Shaping an antibody interface against POX18

The target is the oleate-induced peroxisomal protein POX18 of Candida maltosa: SVEVDGFNASPLFKELHEGLADKSKAEEAVKAVNAVIVITLKNKEGKEQSWVLDLKKAGTLAKVDGAAPKGDVQLILKDVDFVKLANNKVNGQKLFMNGKLKVKGNMMKATAIESVFKKLDPRPKL

The starting binder is an antibody Fv, with heavy and light variable domains: VH: QITLKESGPTLVKPTQTLTLTCTFSGFPLTTSIVAVSWIRQPPGKALEWLALIFGNDRKFNNPSLKSRLTVTKDTSKNQVVLTMTNMDPVDTATYYCARYENPKSLDYWGQGTLVTVSS VL: DIQMTQSPSSLSTSVGDRVTITCRASQGISDSLAWYQQKPGKAPKLLIYEATTLQSGVASRFSGSGSGTDFTFTISSLQPEDVATYFCQQQYNVPLTFGQGTKLEIK

Predicted complex (target, then binder):
Amino acid sequence: SVEVDGFNASPLFKELHEGLADKSKAEEAVKAVNAVIVITLKNKEGKEQSWVLDLKKAGTLAKVDGAAPKGDVQLILKDVDFVKLANNKVNGQKLFMNGKLKVKGNMMKATAIESVFKKLDPRPKL
Amino acid sequence: QITLKESGPTLVKPTQTLTLTCTFSGFPLTTSIVAVSWIRQPPGKALEWLALIFGNDRKFNNPSLKSRLTVTKDTSKNQVVLTMTNMDPVDTATYYCARYENPKSLDYWGQGTLVTVSS
Amino acid sequence: DIQMTQSPSSLSTSVGDRVTITCRASQGISDSLAWYQQKPGKAPKLLIYEATTLQSGVASRFSGSGSGTDFTFTISSLQPEDVATYFCQQQYNVPLTFGQGTKLEIK
């Protein structure tokens, strides 16, 4: 399971994981991004958790048990800010400029993530 | 068919502000995976990247020129606009706009427009 | 900034010959490298992206290899229409940066 207790992002990761089970959507996402993306979130209790979004080969999402791999891109931010980003309540550039989003690795590939989330998350936007 | 075309003045005086427009067609500029970029090439010299703007309005400017550069878009007109302040004769170059698409980089280019900066 | 060092700066060879051009990045860029062809008076044309992937519509005699810091562009059998200047460009981070180019001529 990609869900982790204490993280508000868990329902989103469930939706992304289920969206990627559609082979057509997974292939489209891989073609658009061609990168391994590590998402590292910190919740309000200070717990850190990482997920690996493999959009280079497999087209899969998995939670990380143990040390997070480096990936091509690592996104580091608070759990609540990630949920806002995924729900279009804030954009990634604003979070980056405010220091709330740290991006390590391939910056050009990091820009594609927002479009992938929009395609894979079927939930209505407010 | 994807096309891009640069328009604007071909002669500017030192200290003036250059405004170039890229009019594009054949693709939407609406997502975070597609951008329009500006690149210049002084005569006989290497290409120099200037700026790019993604469809979700994320912008990047070359740090060596960032105080001089502004890039904006008008998606209703399929246009991207570059403004470059305080022009100098060393800025004489052919200016290109090009589409940036992840993961392909700069896959389609305009024909370019020569801008000469001279007293 | 990531500097791209390209060699040779110019090359003169014969139709049918194998052509090799190299590009070195000042830091690791994984496979995030593109190759362009530019003919006199024309805009660059993308040939290869992500180090090895041929752009649609590009002849199969063009190829790319490498990862990390060292990259190679190859024309397997030079044709007359391949006379041009060739550039590498890293697509890893901003500012996007280009090699200085290799001018390819036919003897």

Numbering runs sequentially along each chain, not by an antibody scheme. The site centres on the target's helical stretch from Met107 to Ser115, flanked by Lys31 to Asn34, Asn91 to Gln93, and the loop residues Gly105 and Asn106. Initially, heavy Phe54, heavy Tyr100 and light Leu96 surround target Met108. All structures and binding effects here come from computation, not measurement.

The first candidate changes heavy isoleucine 33 to tryptophan, heavy arginine 58 to glutamine and light leucine 96 to valine. It severely underperforms the starting baseline in silico. The original side chains rest against target Gln93, Met108, Thr111, Ala112 and Ser115, but the variant cannot be placed reliably, so no single substitution can be blamed.

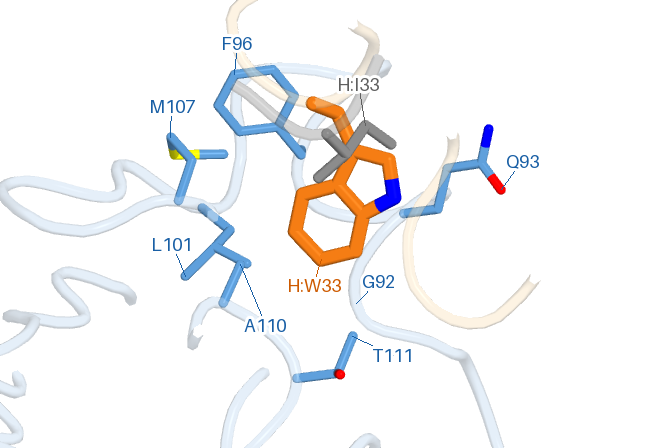
Heavy isoleucine 33 (old, gray) to tryptophan (new, orange), with target Gln93, Phe96 and Thr111 (blue) and the old binder laid onto the new pose. The close-ups each come from a single predicted structure, whose polar contacts are dashed; the discussion ignores those that don't recur across predictions.

The next changes heavy arginine 58 to asparagine, heavy asparagine 102 to histidine and light glutamine 91 to methionine. The modelled interface improves slightly, and this becomes the baseline. Heavy His102 trades hydrogen bonds with target Met108 and Thr111 for one to the Val33 backbone, and adds packing against target Val33 and Lys109. Heavy Asn58 keeps target Gln93 but loses Thr111, while light 91 only grazes the target either way. Their individual contributions are unresolved here.

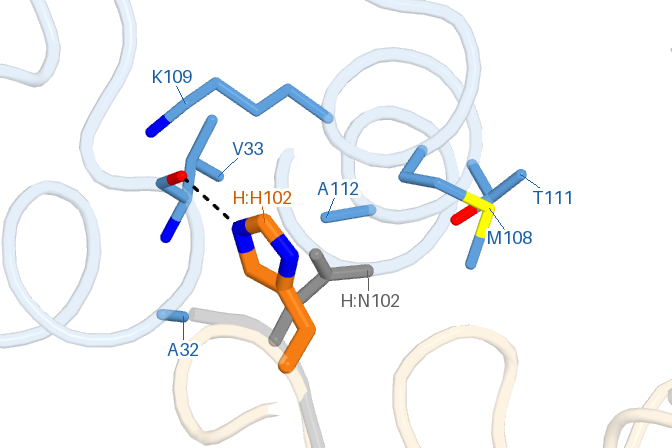
Heavy asparagine 102 to histidine, with target Val33, Met108, Lys109 and Ala112.

Heavy isoleucine 33 to serine, light glutamate 50 to tyrosine and light methionine 91 to valine together probably underperform in silico, so the baseline stays. Heavy Ser33 loses the packing on target Ala112. Light Tyr50 leans on target Asn34 but gives up glutamate's hydrogen bond there and its salt bridge to target Lys109. Either loss could matter.

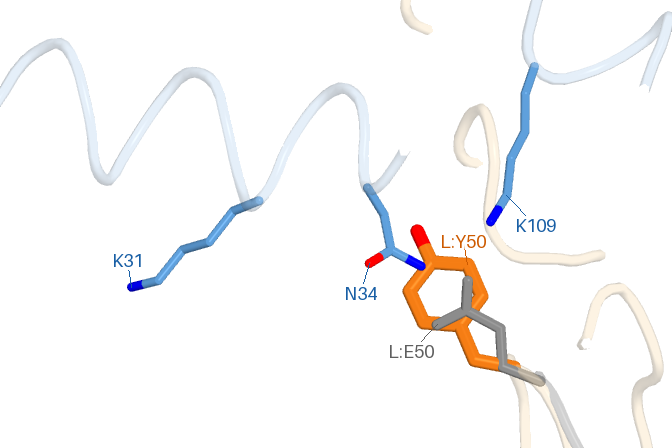
Light glutamate 50 to tyrosine, with target Lys31, Asn34 and Lys109.

Changing heavy aspartate 57 to histidine leaves predicted binding about the same, and is not kept. Both residues merely brush target Gln93, which may explain why removing the charge matters little.

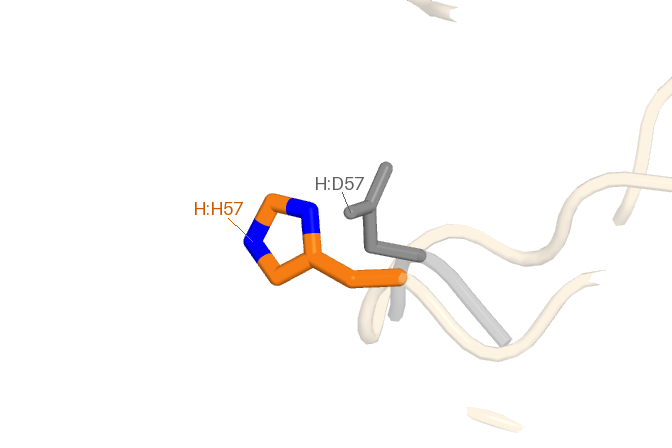
Heavy aspartate 57 to histidine, with no target residue near enough to draw.

Light tyrosine 92 to glutamine is predicted to destabilize the complex and is dropped. Glutamine gains a hydrogen bond to target Asn106 and retains the backbone pairing with target Met107, but loses that with Met108 and the packing on Gly105. An added hydrogen bond apparently need not repay what is given up.

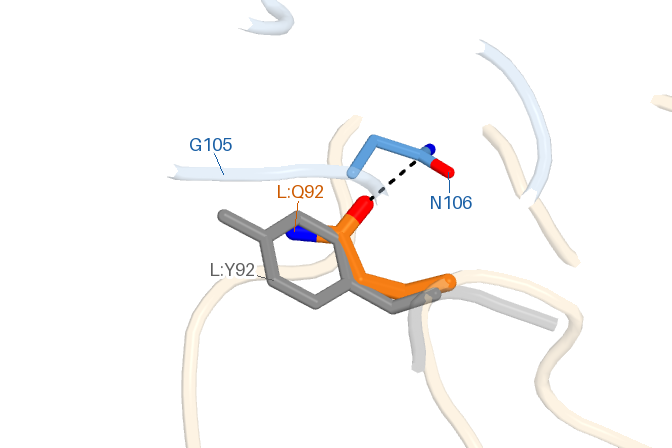
Light tyrosine 92 to glutamine, with target Gly105 and Asn106.

The next candidate makes four heavy-chain substitutions: isoleucine 33 to leucine, asparagine 58 to tyrosine, glutamate 101 to histidine and proline 103 to threonine. It outperforms the baseline in silico and replaces it. Where asparagine reaches only target Gln93, heavy Tyr58 lies across Gly92, Gln93, Thr111 and Glu114, hydrogen bonding to the target's Gly92 backbone and to Glu114. A broad ring with a polar tip seems well suited to this polar patch. Heavy Leu33 adds contact with target Ser115, heavy Thr103 settles against target Val33 and Asn34, and heavy His101 just reaches target Ala32. The gain belongs to the group.

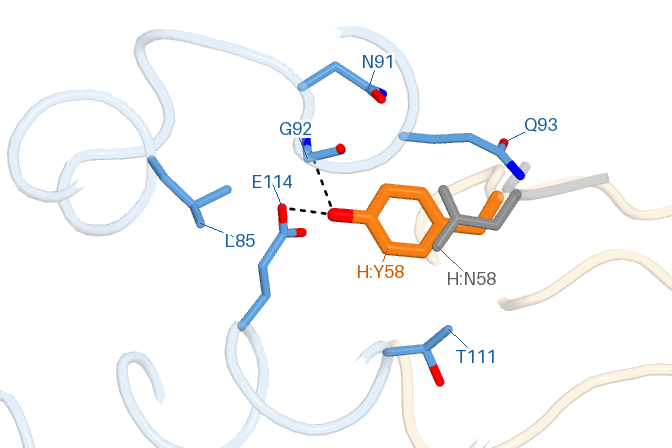
Heavy asparagine 58 to tyrosine, with target Gly92, Gln93, Thr111 and Glu114.

On returning light methionine 91 to glutamine, the modelled interface deteriorates, so methionine stays. Both only skim target Asn106 and Met108, so their direct contacts do not explain the result. Heavy Tyr58 loses its hydrogen bond to target Glu114, suggesting a possible indirect effect.

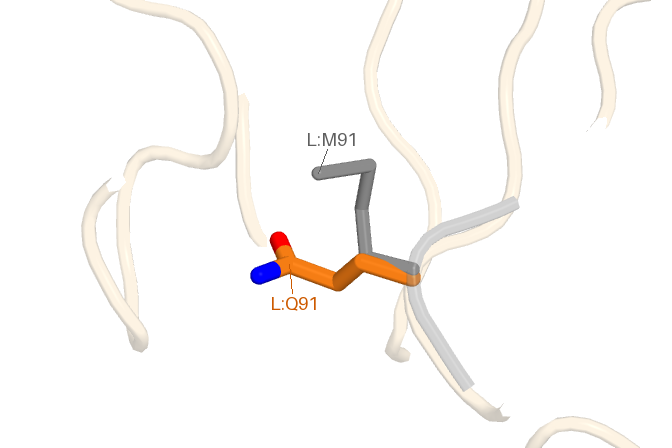
Light methionine 91 to glutamine, with no target residue near enough to draw.

Another candidate combines heavy threonine 31 to leucine, heavy tyrosine 58 to leucine, heavy phenylalanine 60 to glutamine and light glutamate 50 to histidine. It is predicted to destabilize the complex greatly and is discarded. Leucine cannot supply the side-chain hydrogen bonds of heavy Tyr58, and the heavy Phe60 ring that rests on target Thr111 is gone. With no dependable binding geometry, these remain only possible causes.

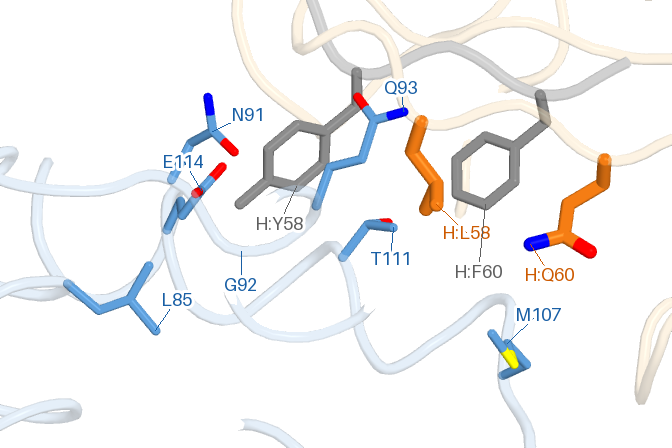
Heavy tyrosine 58 to leucine and phenylalanine 60 to glutamine, with target Gln93, Met107, Thr111 and Glu114.

Next come three heavy-chain reversions, leucine 33 to isoleucine, tyrosine 58 to asparagine and threonine 103 to proline, plus light threonine 52 to serine. The candidate underperforms in silico, and the baseline holds. Heavy Ile33 touches the same residues as leucine, and light 52 stays off the target. Heavy Asn58 bonds to target Asn91 but covers much less of the patch, and heavy Pro103 loses the packing on target Val33 and Asn34, making these two the likelier causes.

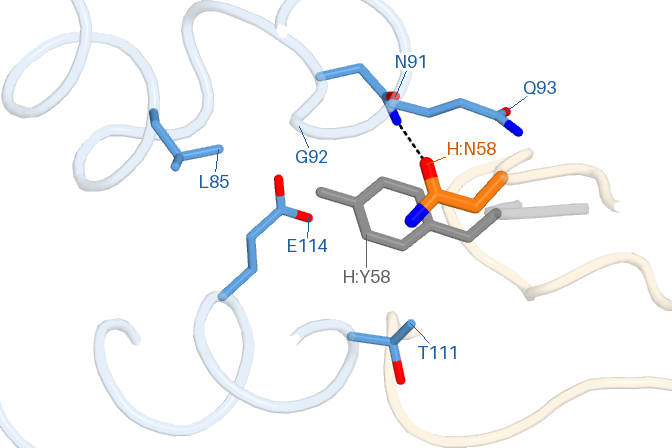
Heavy tyrosine 58 to asparagine, with target Asn91, Gly92, Gln93 and Glu114.

With heavy tyrosine 58 to threonine, light serine 30 to tryptophan, light glutamate 50 to tyrosine and light valine 94 to tryptophan, the modelled interface deteriorates sharply, and none is retained. Removing a well-connected ring while adding three bulky side chains elsewhere may spoil the fit, but the structure is too uncertain to tell.

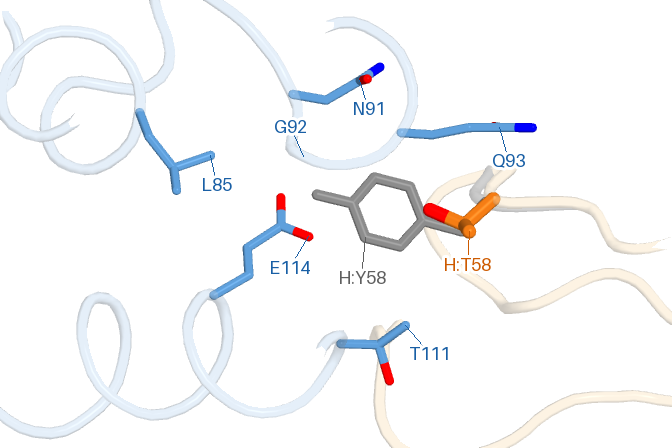
Heavy tyrosine 58 to threonine, with target Gly92, Gln93, Thr111 and Glu114.

Heavy tyrosine 58 to asparagine, heavy phenylalanine 60 to tyrosine and light tyrosine 92 to aspartate are together predicted to destabilize the complex, and are set aside. The antibody sits differently: both new heavy residues hydrogen bond to target Gln93, while light Asp92 pairs its backbone with target Gly99 instead of Met107. The new contacts seem not to compensate for the old arrangement.

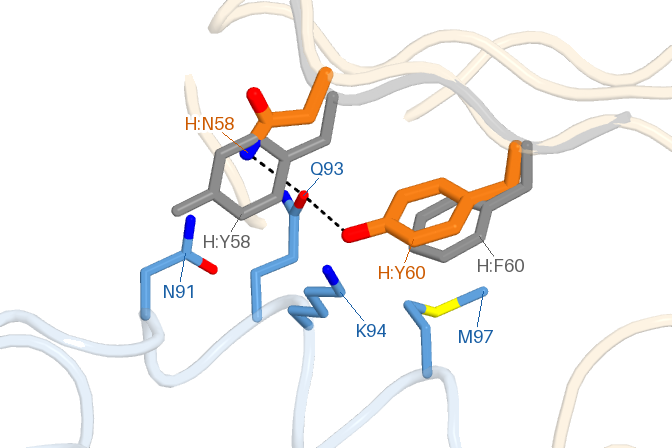
Heavy tyrosine 58 to asparagine and phenylalanine 60 to tyrosine, with target Gln93 and Met97 and the old binder laid onto the new pose.

Light tyrosine 92 to threonine roughly matches the baseline in silico and is not adopted. Threonine loses target Gly105 but keeps the packing on Asn106, and its backbone pairs with target Met107 and Met108. The aromatic ring appears dispensable.

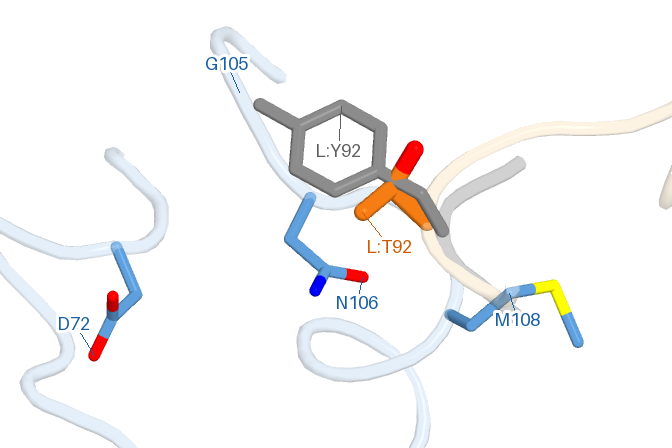
Light tyrosine 92 to threonine, with target Gly105, Asn106 and Met108.

Light tyrosine 92 to isoleucine leaves predicted stability essentially unchanged, so tyrosine remains. Isoleucine makes the same contacts as threonine. Both branch near the backbone and may favor an extended shape suited to pairing, which tyrosine also adopts readily and glutamine less so.

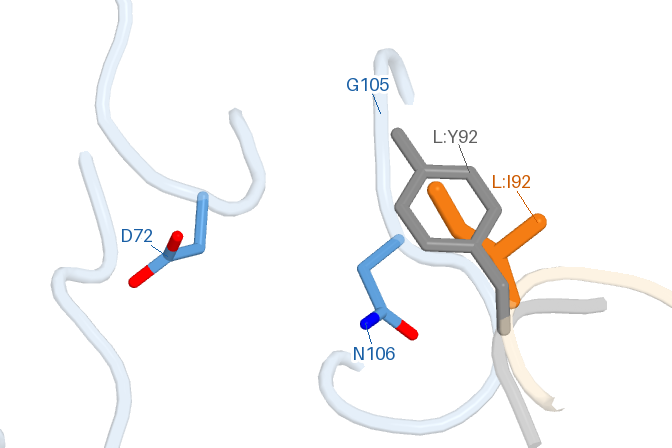
Light tyrosine 92 to isoleucine, with target Asp72, Gly105 and Asn106.

Heavy histidine 102 to isoleucine is predicted to stabilize the complex and enters the baseline. Isoleucine gives up hydrogen bonds to target Thr111 and the Met108 backbone, along with packing on Met108, but keeps its backbone bond to target Lys109 and its contact with Ala112. Meanwhile, heavy Ser32 engages target Thr111 more closely, and heavy His101 settles on target Ala32. A nonpolar side chain may be cheaper to bury here and may let its neighbours fit better.

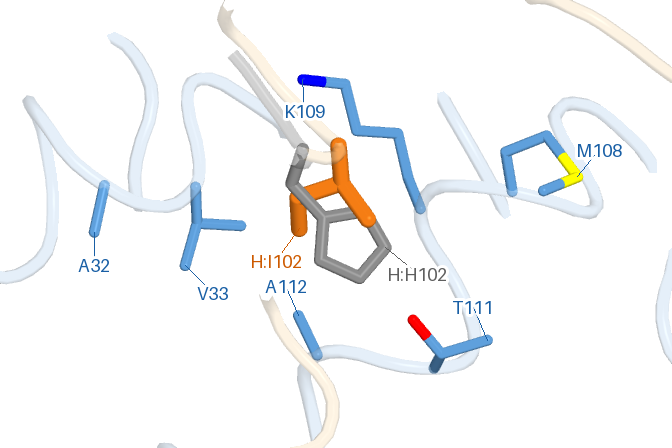
Heavy histidine 102 to isoleucine, with target Met108, Lys109, Thr111 and Ala112.

This candidate is the best overall and far outperforms the start in silico. It carries heavy Leu33, Tyr58, His101, Ile102 and Thr103, and light Met91: VH: QITLKESGPTLVKPTQTLTLTCTFSGFPLTTSLVAVSWIRQPPGKALEWLALIFGNDYKFNNPSLKSRLTVTKDTSKNQVVLTMTNMDPVDTATYYCARYHITKSLDYWGQGTLVTVSS VL: DIQMTQSPSSLSTSVGDRVTITCRASQGISDSLAWYQQKPGKAPKLLIYEATTLQSGVASRFSGSGSGTDFTFTISSLQPEDVATYFCQQMYNVPLTFGQGTKLEIK

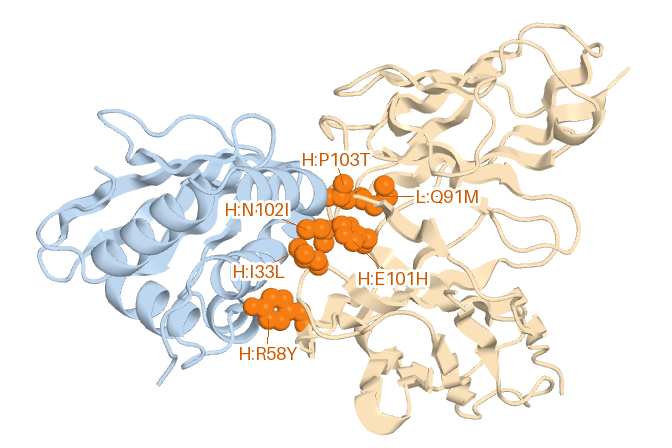
The final complex, with the target pale blue, the binder pale orange and side chains that differ from the start as orange spheres.

Against POX18, the predictions favor nonpolar cover for the central helix: heavy Leu52, Phe54 and Tyr100 and light Leu96 around target Met108, heavy Phe60 on target Thr111, and heavy Leu33 and Ile102 on target Ala112. Around this they favor hydrogen-bonding side chains, with heavy Ser32 at target Ser115, heavy Tyr58 spanning target Gly92 and Glu114, heavy Thr103 at target Ala32, Val33 and Lys109, and light Glu50 at target Asn34. Of the retained substitutions, only heavy Ile102 and light Met91 have support from single changes.

Light 92 pairs with the target backbone and accepts tyrosine, threonine or isoleucine. The predictions disfavor glutamine at light 91 or 92. They also disfavor every tested combination that removes heavy Tyr58 or light Glu50, although neither is ever changed alone.